# A nanobody against a Bacteroidia DUF4286 family protein

The target, a DUF4286 family protein from Bacteroidia: MYLFNASFYIEENDILAWNSWVRGEFLPRVEEASGGLKGEQYEVISSRAGSMRIFSIQWRCVEEELDILDKAVAEQLGNYQAQGADPSTWFCSIMKML

The starting nanobody: QVQLQESGGGLVQTGGSLRLSCKASGRDFKFYGMAWSRQAPGKQREFVASISPFGGYTYYSGSVKGRFTVSRDNAKETVYLQMNDLKPEDSAVYYCAARHISGGGRGEEFYDYWGRGTQVTVSS

Computed backbone of the complex, before any changes:
């Protein structure tokens, strides 16, 4: 069992627009492309990065689903970057359940 | 631990092509993002290209975009850099690197493992 994670560093003034994009486009499009995998959204409340708040979106999956998640998430992050987002404000990681 | 071995470097004329390979070995390496960087004599090491664990995301520096292509074959545990239309300013030692995160950032603080490099020399 694996966890695919996308982390975001979002300026306070951008949070409403970011959340609207996440809920209206990012999560639904990843779900469609992945065959129904649903992301769970979290905020990291024990730390901040300067004036930015930190969010995590996590998909629980089996190993065989990591390929399609990597591609589906990357497509949406490409769309996010095309809207002007700085690519240094997000990253992905893969975790294995022990 | 991941160990990285670059190959495919050499001497090539301006306008030529080379394909670099980076063979990786180690537990769970295929879940790492991969990158290529290069360093010319007297210059700082610079980012060239990166690729996500399954190839969903690729990113290129402006100086190589359109001429270089990064790819990977996870079954062979290998990352490639296809270099076309080579110029003398592409002459450098090329390094393969692995990082535990993928996407966005290009900072070297995210690279866990580095290869020893392979020399590329482009003659005029």
């Amino acid at each position: 069992m694996y966890l695919f994670n996308a982390s975001f560093y979002i300026e306070e003034n951008d949070i409403l627009a970011w959340n609207s994009w996440v809920r209206g486009e990012f999560l639904p499009r990843v779900e469609e492309a992945s065959g129904g995998l649903k992301g769970e959204q979290y905020e990291v409340i024990s730390s901040r990065a300067g004036s930015m708040r930190i969010f995590s979106i996590q998909w629980r999956c089996v190993e065989e689903e990591l390929d399609i998640l990597d591609k589906a998430v990357a497509e949406q992050l490409g769309n996010y970057q095309a809207q002007g987002a700085d690519p240094s404000t997000w990253f992905c990681s893969i975790m294995k359940m022990l | 631990q991941v160990q990285l071995q670059e190959s495919g470097g050499g001497l090539v004329q301006t306008g030529g092509s080379l394909r670099l390979s980076c063979k990786a070995s180690g537990r769970d390496f295929k879940f790492y993002g991969m990158a290529w960087s290069r360093q010319a004599p007297g210059k700082q090491r610079e980012f060239v290209a990166s690729i996500s664990p399954f190839g969903g995301y690729t990113y290129y520096s402006g100086s190589v975009k359109g001429r270089f292509t990064v790819s990977r074959d996870n079954a062979k545990e290998t990352v490639y850099l296809q270099m076309n239309d080579l110029k003398p300013e592409d002459s450098a030692v090329y390094y393969c690197a692995a990082r535990h995160i993928s996407g966005g950032g290009r900072g070297e603080e995210f690279y866990d493992y580095w290869g020893r490099g392979t020399q590329v020399t482009v003659s005029s």

The site combines a helical face of the target, including Glu63, Leu66 and Asp70, with strand residues Trp90 to Ile94. Numbering is sequential along each chain, not by an antibody scheme. All structures and outcomes here are computed, and real binding may differ. Every mutation is in the nanobody, and each mutant is compared with the reference, the best design so far.

## The three binding loops

What does F31I+F54W do, when Phe31 rests on target Tyr2, Glu63 and Leu66, and Phe54 on Leu66, Asp67 and Asp70? The mutant is predicted to bind more weakly, with no reliable placement. Either the lost ring or the enlarged one could be responsible.

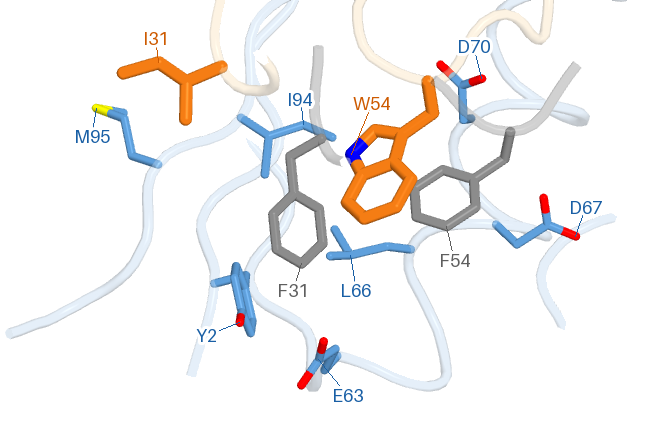
F31I+F54W near target Tyr2, Leu66 and Asp70, with old side chains gray, new ones orange and target residues blue. Dashes in these pictures mark polar contacts in a single prediction; only those that persist from model to model count as bonds in the text.

How does G104K fare, where glycine only grazes target Pro87 and Trp90? The modelled interface deteriorates and its arrangement becomes uncertain. The loop may need glycine's compactness or backbone freedom.

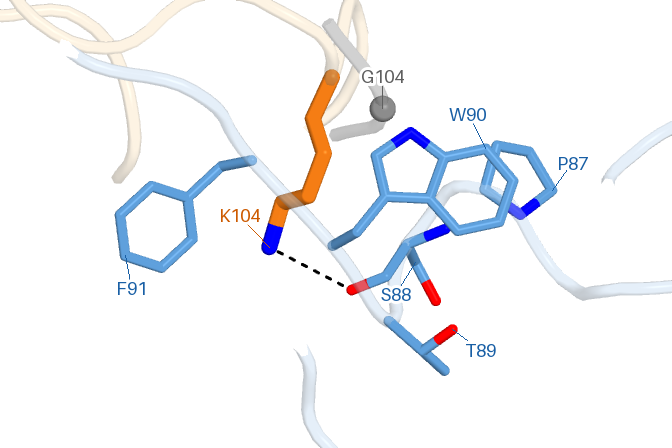
G104K beside target Pro87 and Trp90.

What about G56T+H100N? Gly56 hydrogen-bonds through its backbone to target Asp70, while His100 brushes Ser93. The pair is computed to be unfavorable, leaving no dependable pose. Threonine might distort the turn facing Asp70, but its effect is not isolated.

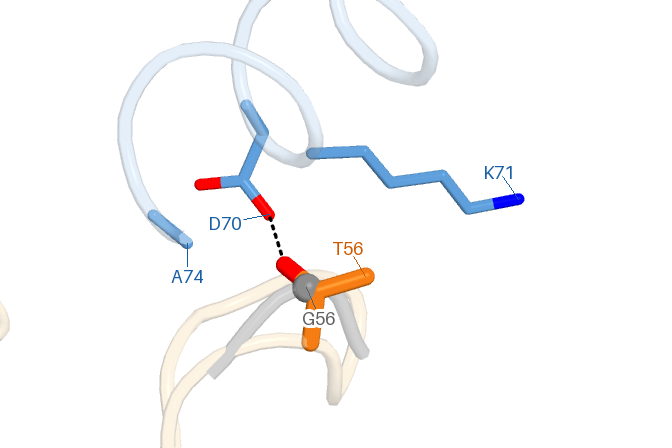
G56T beside target Asp70, Lys71 and Ala74.

What follows from S102V, at a serine that pairs backbone to backbone with target Cys92? Predicted binding weakens, and the docking is unclear. Valine's branching close to the backbone may fit poorly here.

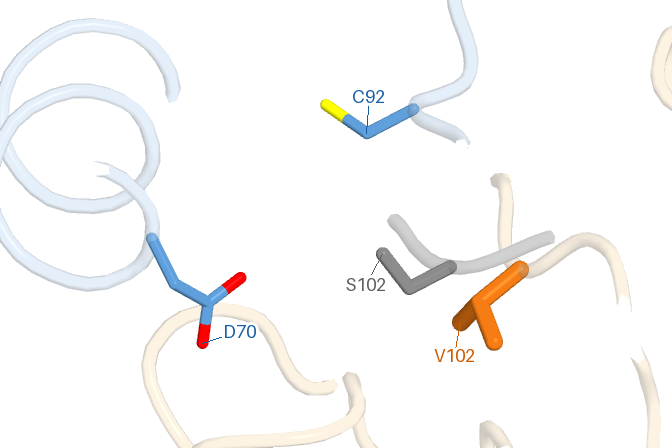
S102V near target Asp70 and Cys92.

## The Asp70 helix and the Cys92 strand

How does D28G+F54Y compare? Asp28 has no lasting target contact, while Phe54 lies on the target helix and bonds through its backbone to Asp70. This mutant is predicted to bind more tightly and becomes the reference. Tyr54 keeps the same contacts and Gly28 gains none, so the contacts leave the gain unexplained.

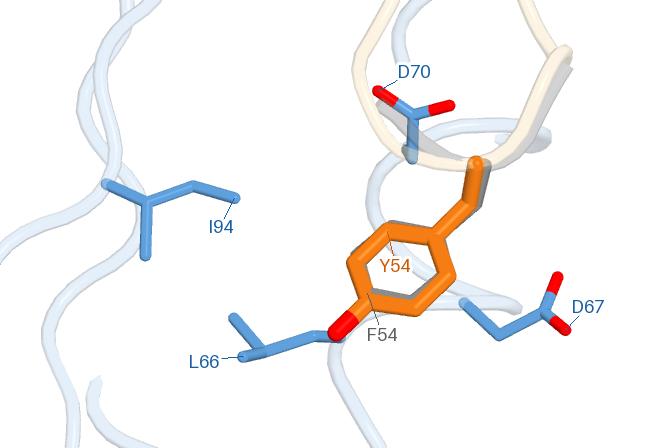
F54Y against target Leu66, Asp67 and Asp70.

And G105M, at a glycine that skims target Pro87, Ser88 and Trp90? The modelled interface improves, and the mutation is carried forward. Met105 lies against target Tyr9, Ser88, Thr89 and Phe91, its flexible, nonpolar chain probably covering aromatic surface that glycine leaves bare.

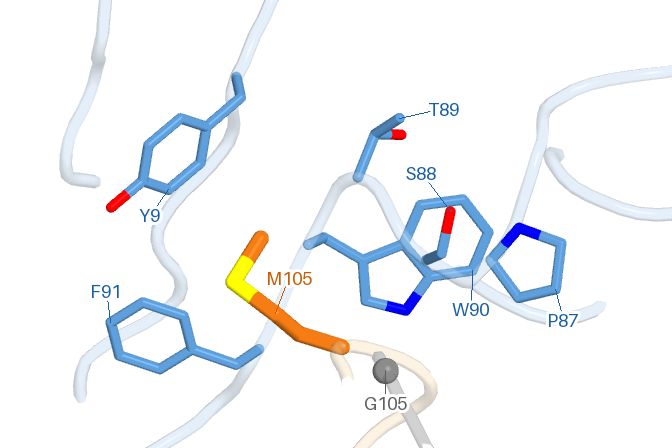
G105M among target Tyr9, Ser88, Thr89 and Phe91.

What happens with S102E, at the backbone link to target Cys92? Binding is predicted to be much weaker, with no trustworthy pose. A negative charge is plausibly costly among nonpolar strand residues and near target Asp70.

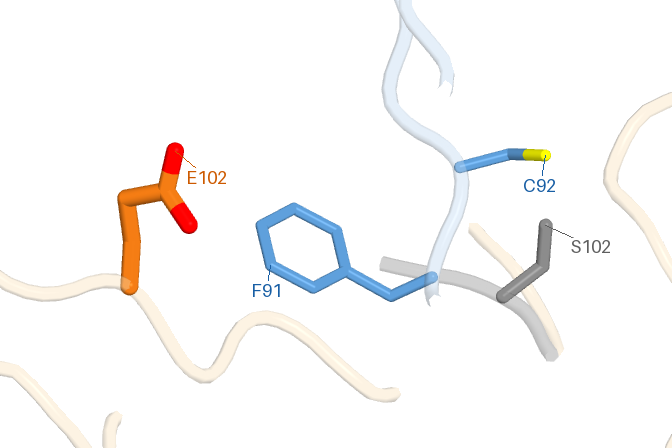
S102E near target Phe91 and Cys92, overlaid on the earlier design's pose.

What does Y54F+S102P do to the residues touching the target's Asp70 helix and Cys92? The modelled interface deteriorates sharply and loses its defined arrangement. Proline lacks the amide hydrogen used in strand pairing, making it the likelier cause, though the return to Phe54 may contribute.

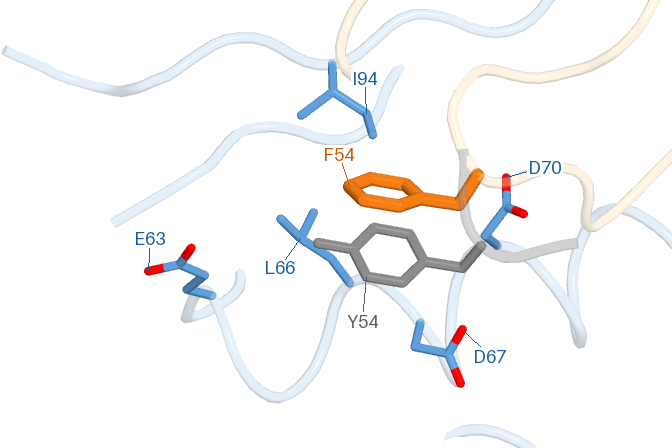
Y54F beside target Leu66, Asp67 and Asp70.

## CDR2 and the CDR3 glycines

How does S52R+G104V fare? Ser52 hydrogen-bonds to target Asp70, and Gly104 by now makes a backbone bond with target Pro87. The combination is computed to be strongly unfavorable, and no clear complex emerges. Arginine could complement aspartate's charge, but either larger side chain may crowd its site.

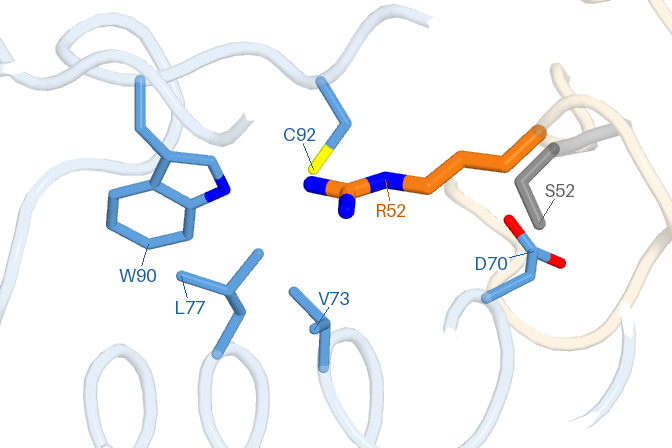
S52R near target Asp70 and Trp90, overlaid on the earlier design's pose.

What is the effect of Y59P, where tyrosine leans on target Pro87? The mutant is predicted to bind far more weakly, without a settled position. Proline may disrupt the nanobody's own strand, which could matter more than losing the ring.

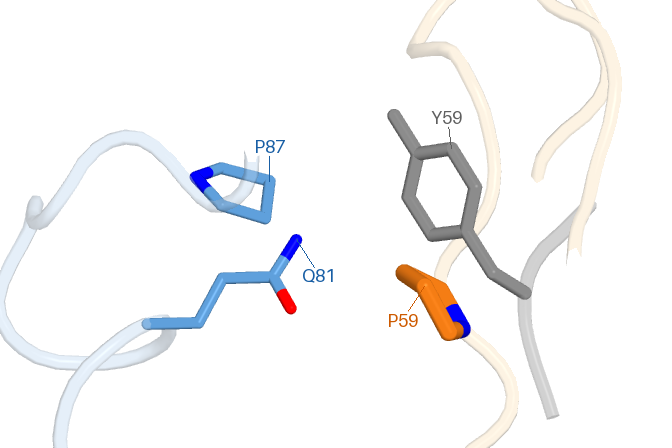
Y59P near target Gln81 and Pro87.

What about S52E+Y54K, replacing two residues that hydrogen-bond to target Asp70? The modelled interface deteriorates severely, with no credible docking. Glutamate may repel Asp70, and lysine gives up the ring covering Leu66; their effects cannot be separated.

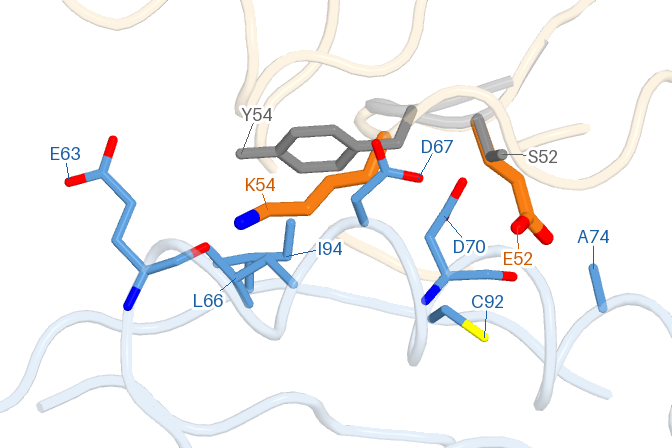
S52E+Y54K near target Leu66, Asp67 and Asp70, overlaid on the earlier design's pose.

How does P53K+G103W compare, given that Pro53 sits on target Ile94 and Gly103 grazes Trp90? Predicted binding is much weaker and the placement uncertain. Lysine brings charge to a nonpolar contact and tryptophan adds bulk to the loop, and either could interfere.

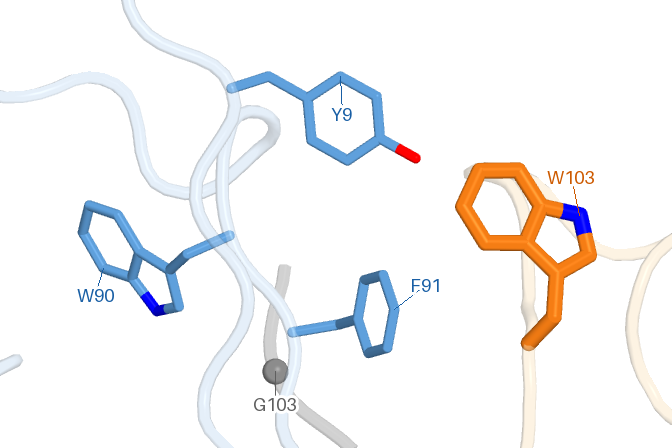
G103W near target Tyr9, Trp90 and Phe91, overlaid on the earlier design's pose.

## The strand surface and its surroundings

What comes of F31M+S102F, with Phe31 on target Tyr2 and Leu66, and Ser102 paired with Cys92? The pair is computed to be unfavorable. Yet Met31 keeps both contacts, and Phe102 retains the backbone bond while packing against target Phe4, Cys92, Ser93 and Ile94. Gly104 switches its backbone bond from target Pro87 to Trp90. These contacts do not account for the decline, and neither mutation is tested alone.

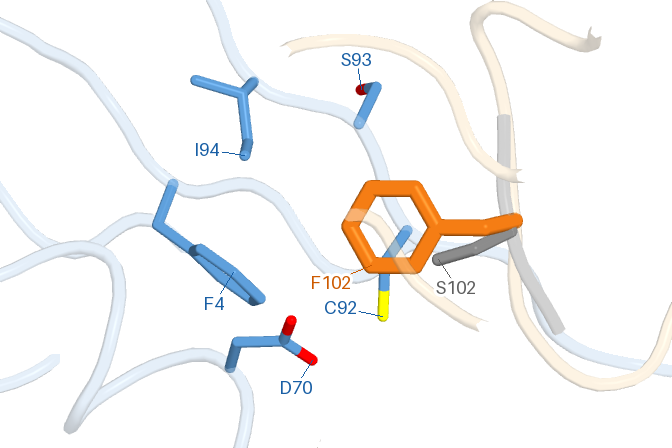
S102F among target Phe4, Cys92, Ser93 and Ile94.

What does G104Q do at the backbone bond to target Pro87? The modelled interface deteriorates markedly, leaving no reliable pose. Together with the lysine and valine mutants, this suggests that position 104 needs glycine.

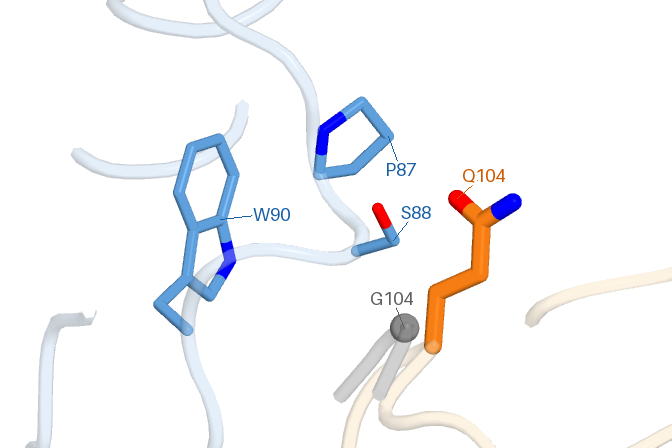
G104Q beside target Pro87, Ser88 and Trp90.

And P53W, where proline rests on target Ile94? Much weaker binding is predicted, and the arrangement is unresolved. As the lysine mutant also hints, this spot may need proline's small size or its shaping of the loop.

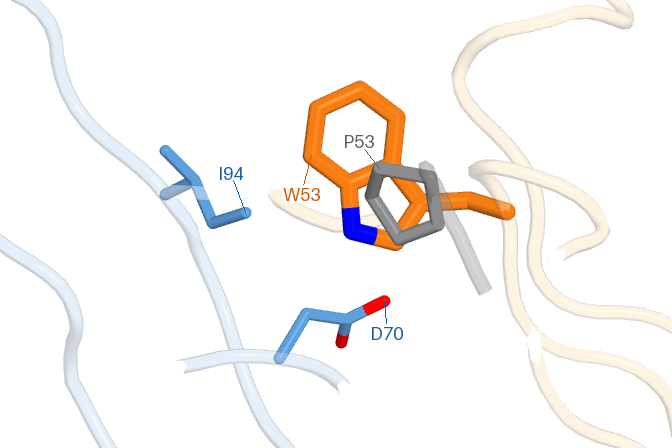
P53W near target Asp70 and Ile94.

How does I101F+M105V fare? Both old residues touch target Phe91, and Met105 also reaches Tyr9, Ser88 and Thr89. The change is computed to be highly unfavorable, with no convincing placement. Phenylalanine may be too bulky, or valine too short to replace methionine.

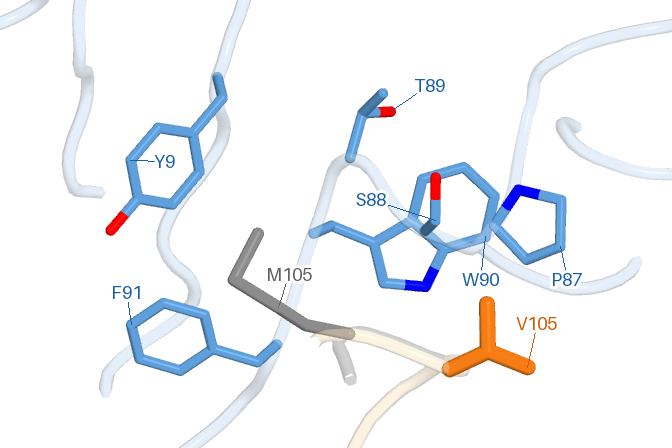
M105V near target Tyr9, Thr89 and Phe91.

What happens with Y59M+S102W, at the residues touching target Pro87 and Cys92, respectively? The mutant is predicted to bind more tightly and becomes the reference. Met59 has no steady target contact, whereas Trp102 keeps the backbone pairing and covers target Phe4, Cys92, Ser93 and Ile94. Gly104 gains a backbone bond to target Trp90, and Gly56 loses its bond to Asp70. The broad ring plausibly helps, but Phe102 reaches the same residues in a mutant that fares worse, so the credit stays with the pair.

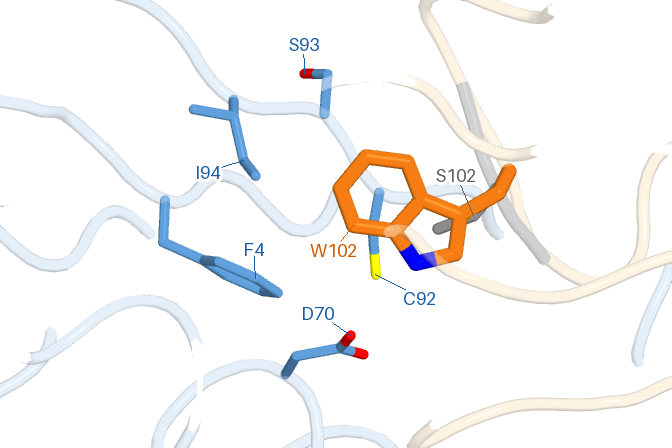
S102W against target Phe4, Cys92, Ser93 and Ile94.

What does T58I do, at a threonine with no lasting target contact? The modelled interface improves, and the mutation is kept. Ile58 stays off the target too, but Gly56 regains its bond to target Asp70 while Gly104 loses its bond to Pro87. The effect may be indirect, through the shape of CDR2.

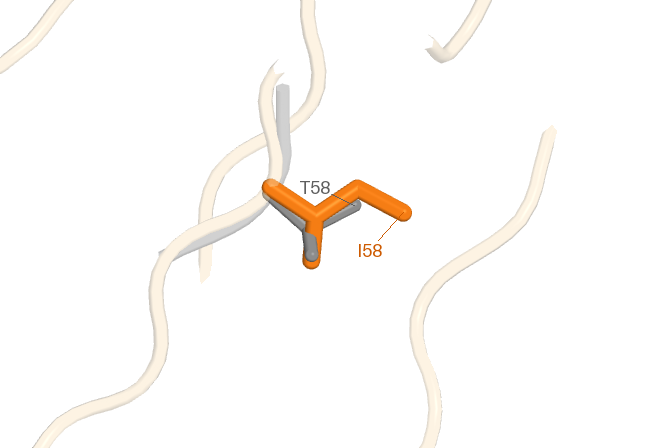
T58I, with no target residue close enough to draw.

## What the target wants

The best design carries D28G+F54Y+T58I+Y59M+S102W+G105M. It has a confidently modelled interface and is predicted to bind far more tightly than the start.

Its sequence: QVQLQESGGGLVQTGGSLRLSCKASGRGFKFYGMAWSRQAPGKQREFVASISPYGGYIMYSGSVKGRFTVSRDNAKETVYLQMNDLKPEDSAVYYCAARHIWGGMRGEEFYDYWGRGTQVTVSS

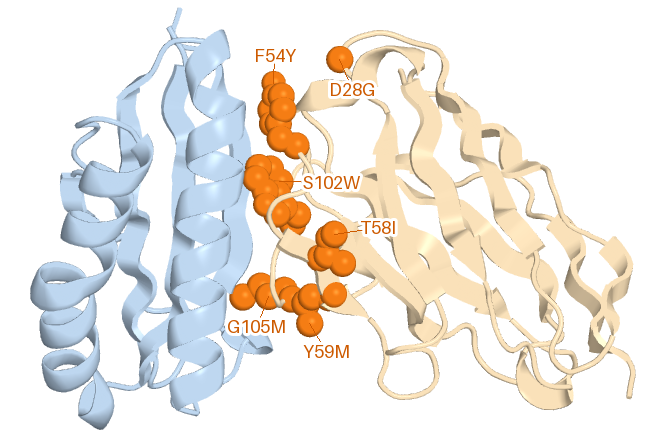
The final complex, with the target pale blue, the nanobody pale orange and side chains that differ from the start as orange spheres.

On the helical face, the predictions favor a compact CDR2 that hydrogen-bonds to target Asp70 through the nanobody's Ser52 and the backbones of Tyr54, Gly55 and Gly56. Aromatic side chains surround it: Phe31 on target Tyr2 and Leu66, Tyr54 along the helix, and Tyr57 on Ala74 and Leu77 with a hydrogen bond to Trp90. The nanobody's Lys30 forms a salt bridge with target Glu63.

Along the strand, they favor backbone pairing, from Trp102 to target Cys92 and from Gly104 and Met105 to target Trp90. Nonpolar side chains cover the adjacent surface: Pro53 and Trp102 on target Ile94, Ile101 on Phe91, and the long Met105 across Tyr9 and Phe91.

Single mutations argue against replacing Gly104, bulk at 53, proline at 59, and valine or glutamate at 102. Paired mutations suggest, less certainly, avoiding large charged residues at 52 and proline at 102.